The target is the bacterial hydrogenase maturation factor HypA: MHELSIVSGIVESVLDFVEAREIKKVLGVRLAVGELTHLEIEQLQFCYTALVEQTAVQGSTLEVDVVPARVSCPHCLYEGLPKYWEDALSMAPVPTLQCPQCGKATEATQGHECAIKTIKYVT

The starting binder is a nanobody (VHH): EVQLVESGGGLVQPGRSLTLSCAASGSIKPLSVLGWYRQAPGKQRELVAAIARGVTDYADSVKGRFTISRDNAKNSIYLQMNSLRPEDTALYYCARIATYGDPEQYWGQGTQVTVSS

Computed backbone of the complex, before any changes:
Amino acid sequence: MHELSIVSGIVESVLDFVEAREIKKVLGVRLAVGELTHLEIEQLQFCYTALVEQTAVQGSTLEVDVVPARVSCPHCLYEGLPKYWEDALSMAPVPTLQCPQCGKATEATQGHECAIKTIKYVT
Amino acid sequence: EVQLVESGGGLVQPGRSLTLSCAASGSIKPLSVLGWYRQAPGKQRELVAAIARGVTDYADSVKGRFTISRDNAKNSIYLQMNSLRPEDTALYYCARIATYGDPEQYWGQGTQVTVSS
């Protein structure tokens, strides 16, 4: 999933929200983003700042809450955190859909989120 | 409804340049994401470049060689392709890319780019 197309849609949603109401200023937007989306938080924030320029929500900020991945294993009935892959060059572990108990493929029950949690504004 | 019409494809020698154009019409907003995909024979369609309100993004394989631009007055986008290589040979599609608030993907019919000696 591409950060530019996600943020473009988020900005459109916030502008629609503002247009439907008597809002003087939007201060910020809080976005829930799942670990399994593999979206880059800094890139999301960069795109947001650039795309809100010369709009009704210029100057607002994007805050991102990372939603941890959770999996359900249909093979061994494990439920919980997935197995993480650690890259020697990376500061952060990467979630997989691999079961940490039996090693087989799991189903994600959480971690694919990409949605607006809140909009902070002044009326 | 969105309509997209590509042009500018052709046969070029390696190292040469080509400019693709796409005229967009219908429900296109300033925040709409427009872009170029390509599909080589036997491969899946891949995103090459995207633009929304002057913010651009590129596939790693074309970064530094390709430039996307947009003319809002004409509702058109362009892909300047420099330093073309044989692996850039593909059918190139203009697209209005699905977003969070506008989930439909729209495609043009494609324009062929062939890079060969």

The site comprises HypA's N-terminal helix, a second helix bearing Ala50 and Leu51, and a strand containing Ala115. The nanobody's CDR1 loop lies against the first helix, CDR2 spans the two helices, and CDR3 reaches from the first helix to the strand. Residues are numbered sequentially along each chain, not by an antibody scheme. All structures and binding effects described here are computed, and none has been measured.

## Step 1: V33H and Y100M

Introducing V33H and Y100M is predicted to lower binding sharply relative to the starting design, the first baseline. Val33 in CDR1 rests on target Ser5, while Tyr100 in CDR3 lies across target Gly9, Ile10 and Ala115. The variant cannot be placed reliably on HypA, so its contacts are unknown. Histidine may crowd the helix, and methionine may poorly replace a broad aromatic ring, but the two effects cannot be separated. Neither edit is kept.

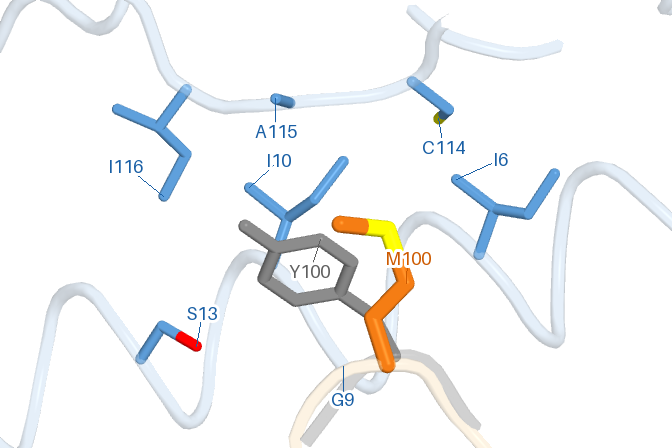
Y100M near target Gly9, Ile10 and Ala115, with the old side chain in gray, the new one in orange and target residues in blue. Dashes in these pictures mark polar contacts in a single prediction; only those that persist from model to model count as bonds in the text.

## Step 2: V55W

The predicted effect of V55W on binding, judged against the baseline, is a large reduction. Val55 in CDR2 sits against a hydrophobic patch formed by target Leu4, Ala50 and Leu51. With tryptophan, no dependable bound arrangement emerges. The indole is largely nonpolar, so the likelier difficulty is its bulk and rigidity. Valine stays.

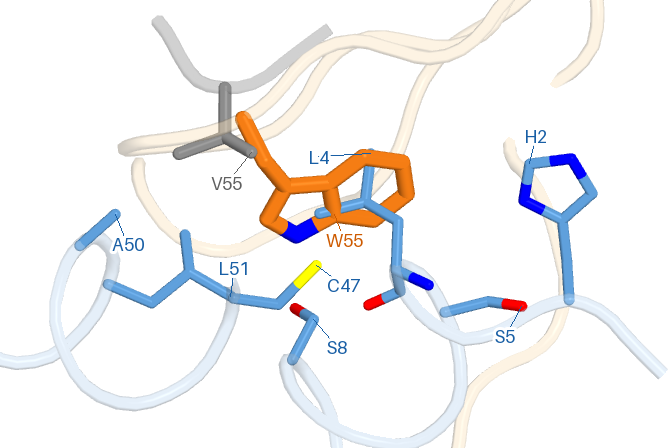
V55W laid onto the baseline pose, near target Leu4, Cys47, Ala50 and Leu51.

## Step 3: A52R and D57R

With A52R and D57R, the binder is expected to bind far less avidly. In CDR2, Ala52 touches target Leu4, and Asp57 lies near the similarly charged target Glu3. Reversing that charge looks attractive in isolation, but the other edit puts a long, charged side chain where a methyl group meets leucine. That mismatch may dominate, although the variant's placement is too uncertain to tell. Both edits are dropped.

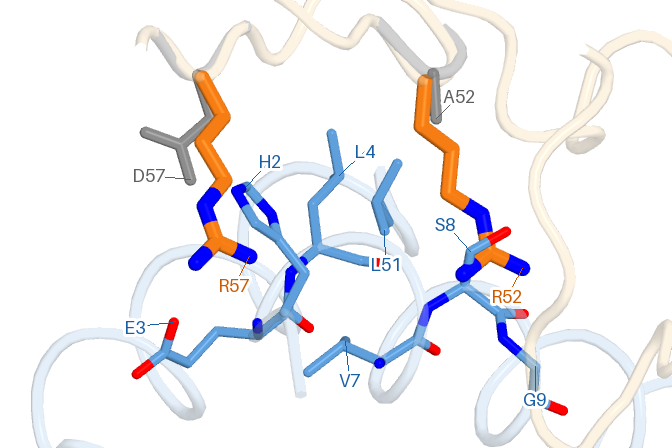
A52R and D57R superimposed on the baseline pose, near target Glu3, Leu4 and Leu51.

## Step 4: K29S

According to the structural model, K29S decreases binding. Lys29 in CDR1 only grazes target Glu12, and the serine variant has no well-defined pose. So faint a contact explains little, though losing a positive charge near a carboxylate could weaken longer-range attraction. Lysine is retained.

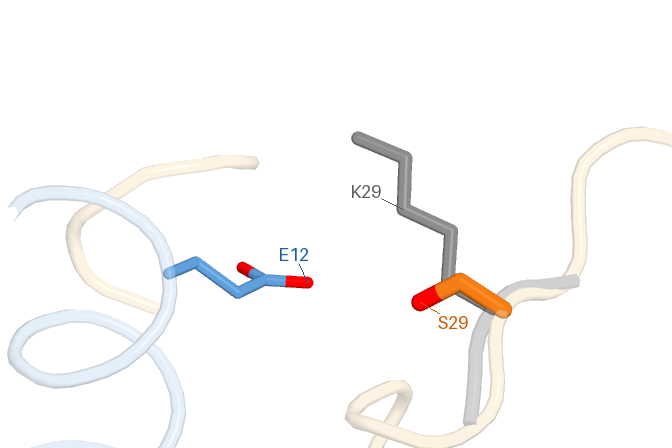
K29S beside target Glu12.

## Step 5: L31F and A98L

Introducing L31F and A98L is predicted to lower binding. Leu31 in CDR1 hydrogen-bonds through its backbone to target Ser8 and packs against Val11 and Glu12 on the same helix. Ala98 in CDR3 brushes target Ser5. Both edits add bulk, but without a trustworthy model of the complex, neither can be singled out. The baseline stands.

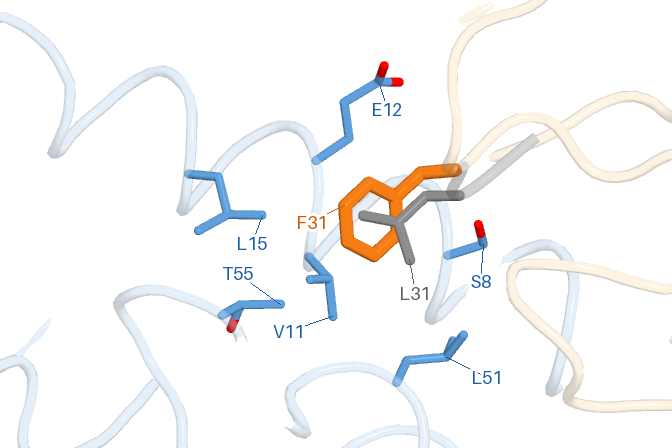
L31F among target Ser8, Val11, Glu12, Leu15 and Leu51.

## Step 6: L31H and R53V

The computed effect of L31H with R53V, judged against the baseline, is a large reduction in binding. Histidine puts a polar ring where Leu31 meets target Val11. Valine removes the reach and charge of CDR2's Arg53, which skims target Leu51, Glu53, Gln54 and Thr55. Either change could be costly, and the new contacts are unresolved. Neither is carried forward.

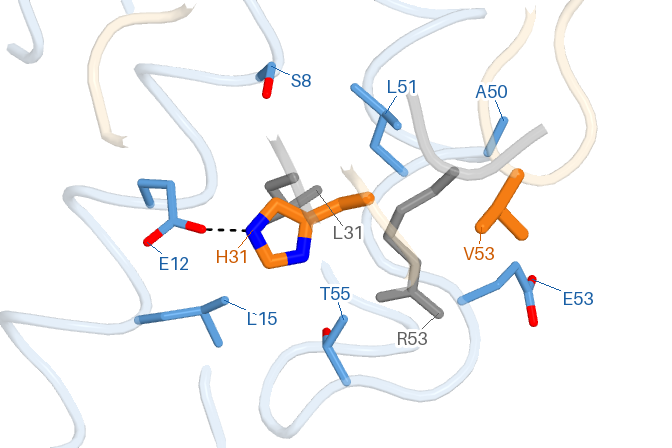
L31H and R53V near target Glu12, Leu15, Leu51 and Glu53.

## Step 7: L31G and R53S

With L31G and R53S, the binder is predicted to bind much less avidly. Glycine could in principle keep the backbone hydrogen bond to target Ser8, but it has no side chain to cover target Val11 and may loosen CDR1. Serine, like valine before it, leaves binder position 53 short and uncharged. These remain inferences, since no convincing pose is found, and the pair is discarded.

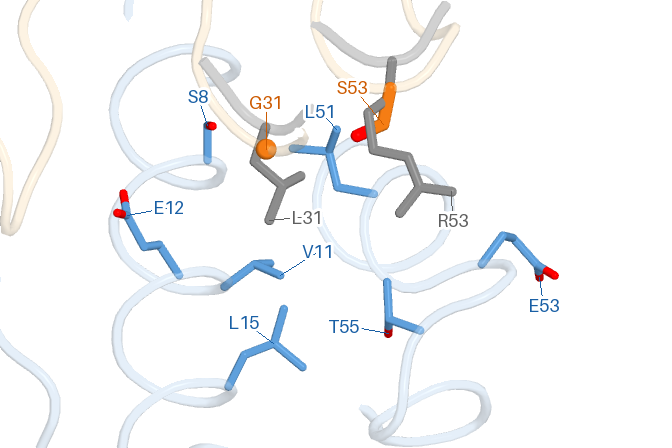
L31G and R53S near target Ser8, Val11, Leu51 and Glu53.

## Step 8: V55L

According to the structural model, V55L leaves binding essentially unaffected. Leucine preserves valine's contacts with target Leu4, Ala50 and Leu51 and also reaches target Cys47. The patch appears to accept a modestly larger aliphatic group, unlike tryptophan, but the extra contact brings no evident gain. The baseline keeps valine.

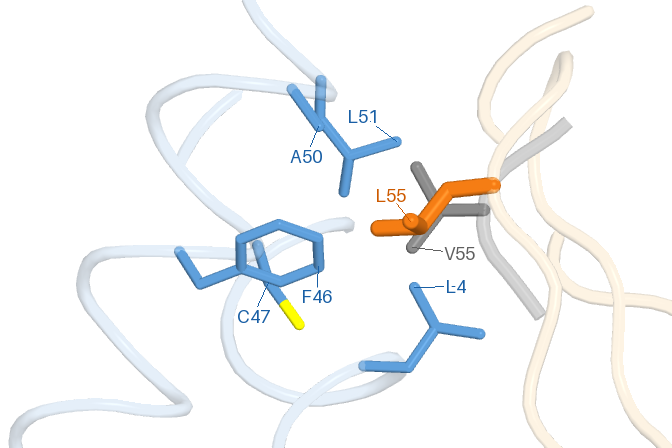
V55L against target Leu4, Cys47, Ala50 and Leu51.

## Step 9: S32A and I51R

Introducing S32A and I51R is expected to lower binding. Ser32 in CDR1 has no persistent target contact, Ile51 in CDR2 only brushes target Leu4, and the variant's position is uncertain, so contacts do not explain the loss. This isoleucine commonly faces into the nanobody fold, where arginine could disturb the support for CDR2. Both edits are set aside.

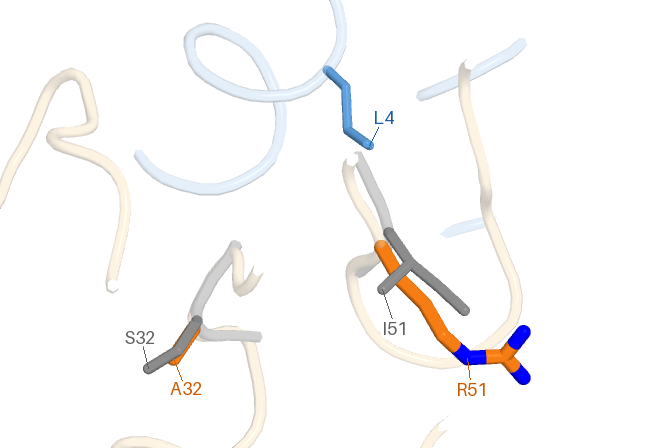
S32A and I51R with target Leu4.

## Step 10: I97A and D102H

Against the baseline, the predicted effect of I97A and D102H is a steep reduction in binding. Both lie in CDR3, where Ile97 makes marginal contact with target Ser5 and Asp102 has no stable partner on HypA. The variant yields no reliable complex, and the cause is unclear. Trimming Ile97 may alter the loop that presents Tyr100, but the histidine could also contribute. Neither edit is adopted.

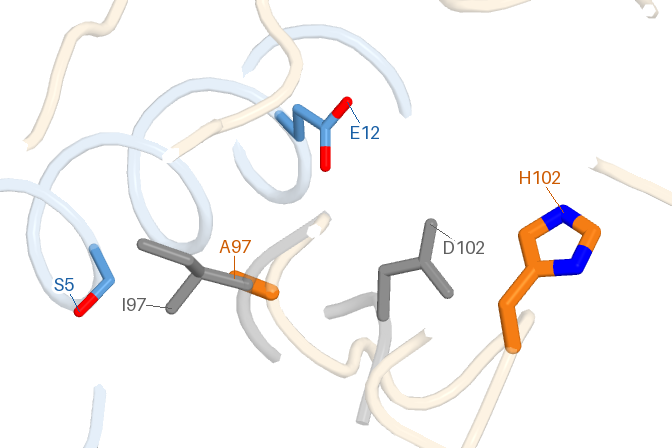
I97A and D102H laid onto the baseline pose, with target Ser5 and Glu12.

## Step 11: R53K

With R53K, the model suggests, the binder may well bind more avidly. Where arginine merely skims the surface, Lys53 hydrogen-bonds to the backbone of target Leu51 and Glu53 and packs against that leucine. Elsewhere, the binder's Tyr100 gains contact with target Cys114.

Because the charge is unchanged, the benefit probably comes from shape. Backbone carbonyls are often exposed where a helix gives way to a loop, and lysine's compact ammonium group may fit among them better than arginine's flat guanidinium. R53K enters the baseline.

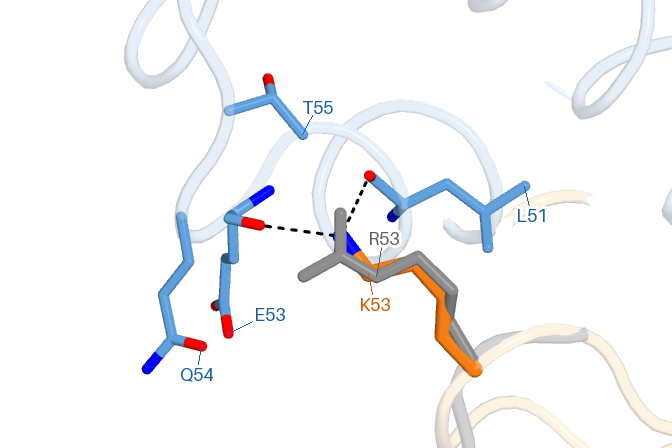
R53K beside target Leu51, Glu53, Gln54 and Thr55.

## Step 12: A50D

According to the structural model, A50D decreases binding relative to the new baseline. The binder's Ala50, in CDR2, lightly touches target Leu4. The aspartate variant cannot be positioned with confidence, but a carboxylate beside leucine would plausibly lose hydration without gaining a polar partner. Alanine stays.

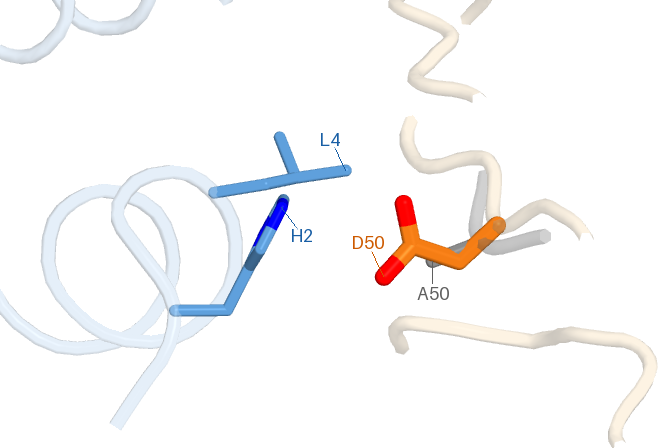
A50D near target His2 and Leu4.

## Step 13: L31Y

Introducing L31Y is predicted to lower binding. In this baseline, Leu31 packs against target Val11, Glu12 and Leu51. Tyrosine keeps those contacts and the backbone bond to target Ser8, and extends to target Leu15. The binder's Ala52 also gains contact with target Leu51. However, Tyr100 loses target Cys114, and the binder's Asp102 now lies close to target Glu12. That repulsion, or a hydroxyl in nonpolar surroundings, may outweigh the added packing. The edit is not kept.

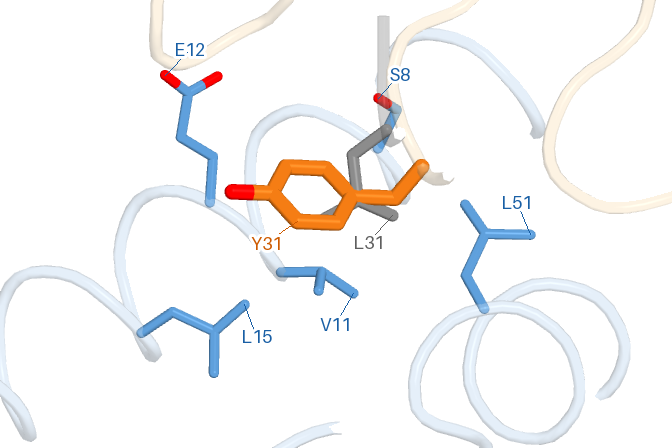
L31Y among target Ser8, Val11, Glu12, Leu15 and Leu51.

## Step 14: L31F and S32K

The modelled effect of L31F and S32K on binding, judged against the baseline, is an improvement. Phe31 retains leucine's contacts and adds target Leu15. Ser32, which in this baseline only grazes target Ser8 and Glu12, becomes a lysine that forms a salt bridge with that glutamate. The binder's Tyr100 gains packing against target Ile6 and Ile116 and a hydrogen bond to the latter's backbone, while Lys53 loses its bond and packing with target Leu51.

The salt bridge is a plausible source of the gain, since tyrosine also reaches target Leu15 without benefit, but neither edit is tested alone. Both join the baseline.

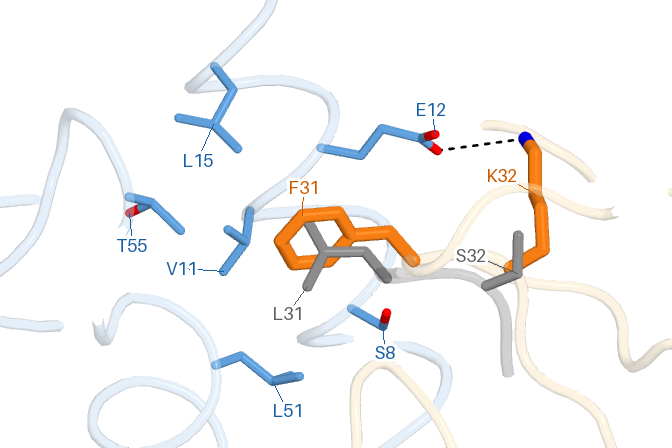
L31F and S32K near target Val11, Glu12, Leu15 and Leu51.

## Step 15: V55L and D57I

With V55L and D57I, the binder is expected to bind far less avidly. Val55 occupies its hydrophobic patch, and Asp57 now rests against target Met1. The variant has no credible pose to compare. Because V55L alone is neutral on an earlier baseline, suspicion falls on D57I or on the combination. A branched, nonpolar side chain may suit the target's N-terminus less well than aspartate does. Both edits are dropped.

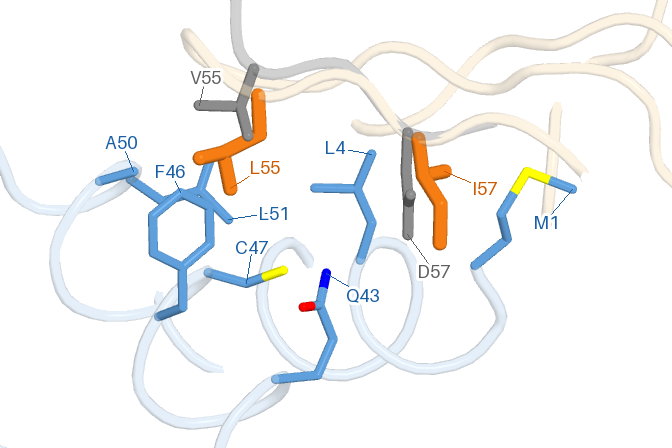
V55L and D57I superimposed on the baseline pose, near target Met1, Leu4, Cys47 and Leu51.

## Step 16: F31L and D102R

According to the structural model, F31L with D102R increases binding. Restoring Leu31 gives up target Leu15 but preserves that position's other contacts. Whereas Asp102 has no lasting contact, Arg102 forms salt bridges with target Glu12 and Asp16, packs against Glu12, and hydrogen-bonds to target Ser13 and the backbone of target Gly9. Elsewhere, Lys32 adds packing against target Glu12, Val33 meets target Leu4, and Lys53 recovers its bond to the backbone of target Leu51, while Val55 loses target Ala50.

The two target acids lie about one helical turn apart, a spacing arginine can bridge. This probably drives the gain, although the edits are not separated. Both are kept.

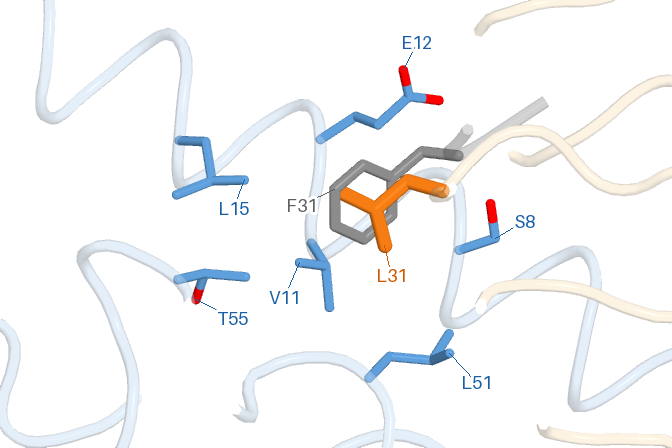
F31L among target Ser8, Val11, Glu12, Leu15 and Leu51.

## The resulting design

The best design overall carries S32K, R53K and D102R, and is predicted to bind far better than the start, with moderate confidence in its modelled interface: EVQLVESGGGLVQPGRSLTLSCAASGSIKPLKVLGWYRQAPGKQRELVAAIAKGVTDYADSVKGRFTISRDNAKNSIYLQMNSLRPEDTALYYCARIATYGRPEQYWGQGTQVTVSS

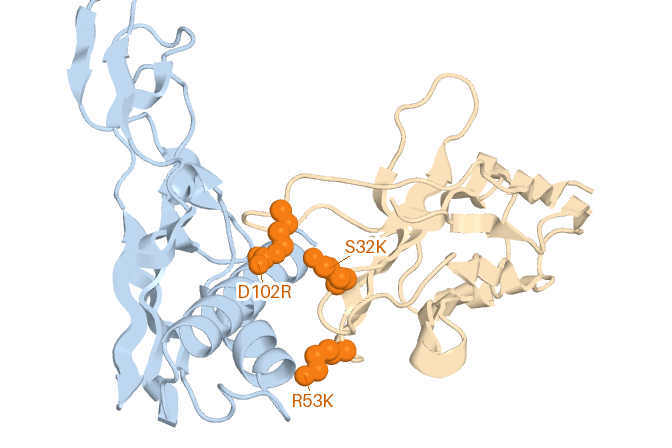
The whole final complex, with HypA in pale blue, the nanobody in pale orange and the side chains changed by S32K, R53K and D102R as orange spheres.

## What HypA asks of a binder

The predictions favor positive side chains facing the acidic stretch of the N-terminal helix: binder Lys32 at target Glu12, and binder Arg102 across target Glu12 and Asp16. They also favor keeping Lys29 nearby. At binder position 53, they prefer lysine to arginine, apparently for its hydrogen bonds to the backbone of target Leu51 and Glu53.

The favored nonpolar contacts use modest side chains: Leu31 against target Val11 and Leu51, Val33 and Ala52 against target Leu4, and valine or leucine at position 55. Phenylalanine at 31 is acceptable alongside Lys32. Tyr100 links the target's first helix to its strand at Ala115 and Ile116, and Asp57 engages target Met1. Both appear worth preserving, though neither is edited alone.

The predictions disfavor tryptophan at binder position 55, tyrosine at 31 and aspartate at 50. Paired edits also caution, less directly, against arginine at 51 or 52 beside target Leu4, histidine or glycine at 31, and shortening Ile97. Overall, they favor compact nonpolar groups around target Leu4, with positive charge directed toward the target's carboxylates and exposed backbone.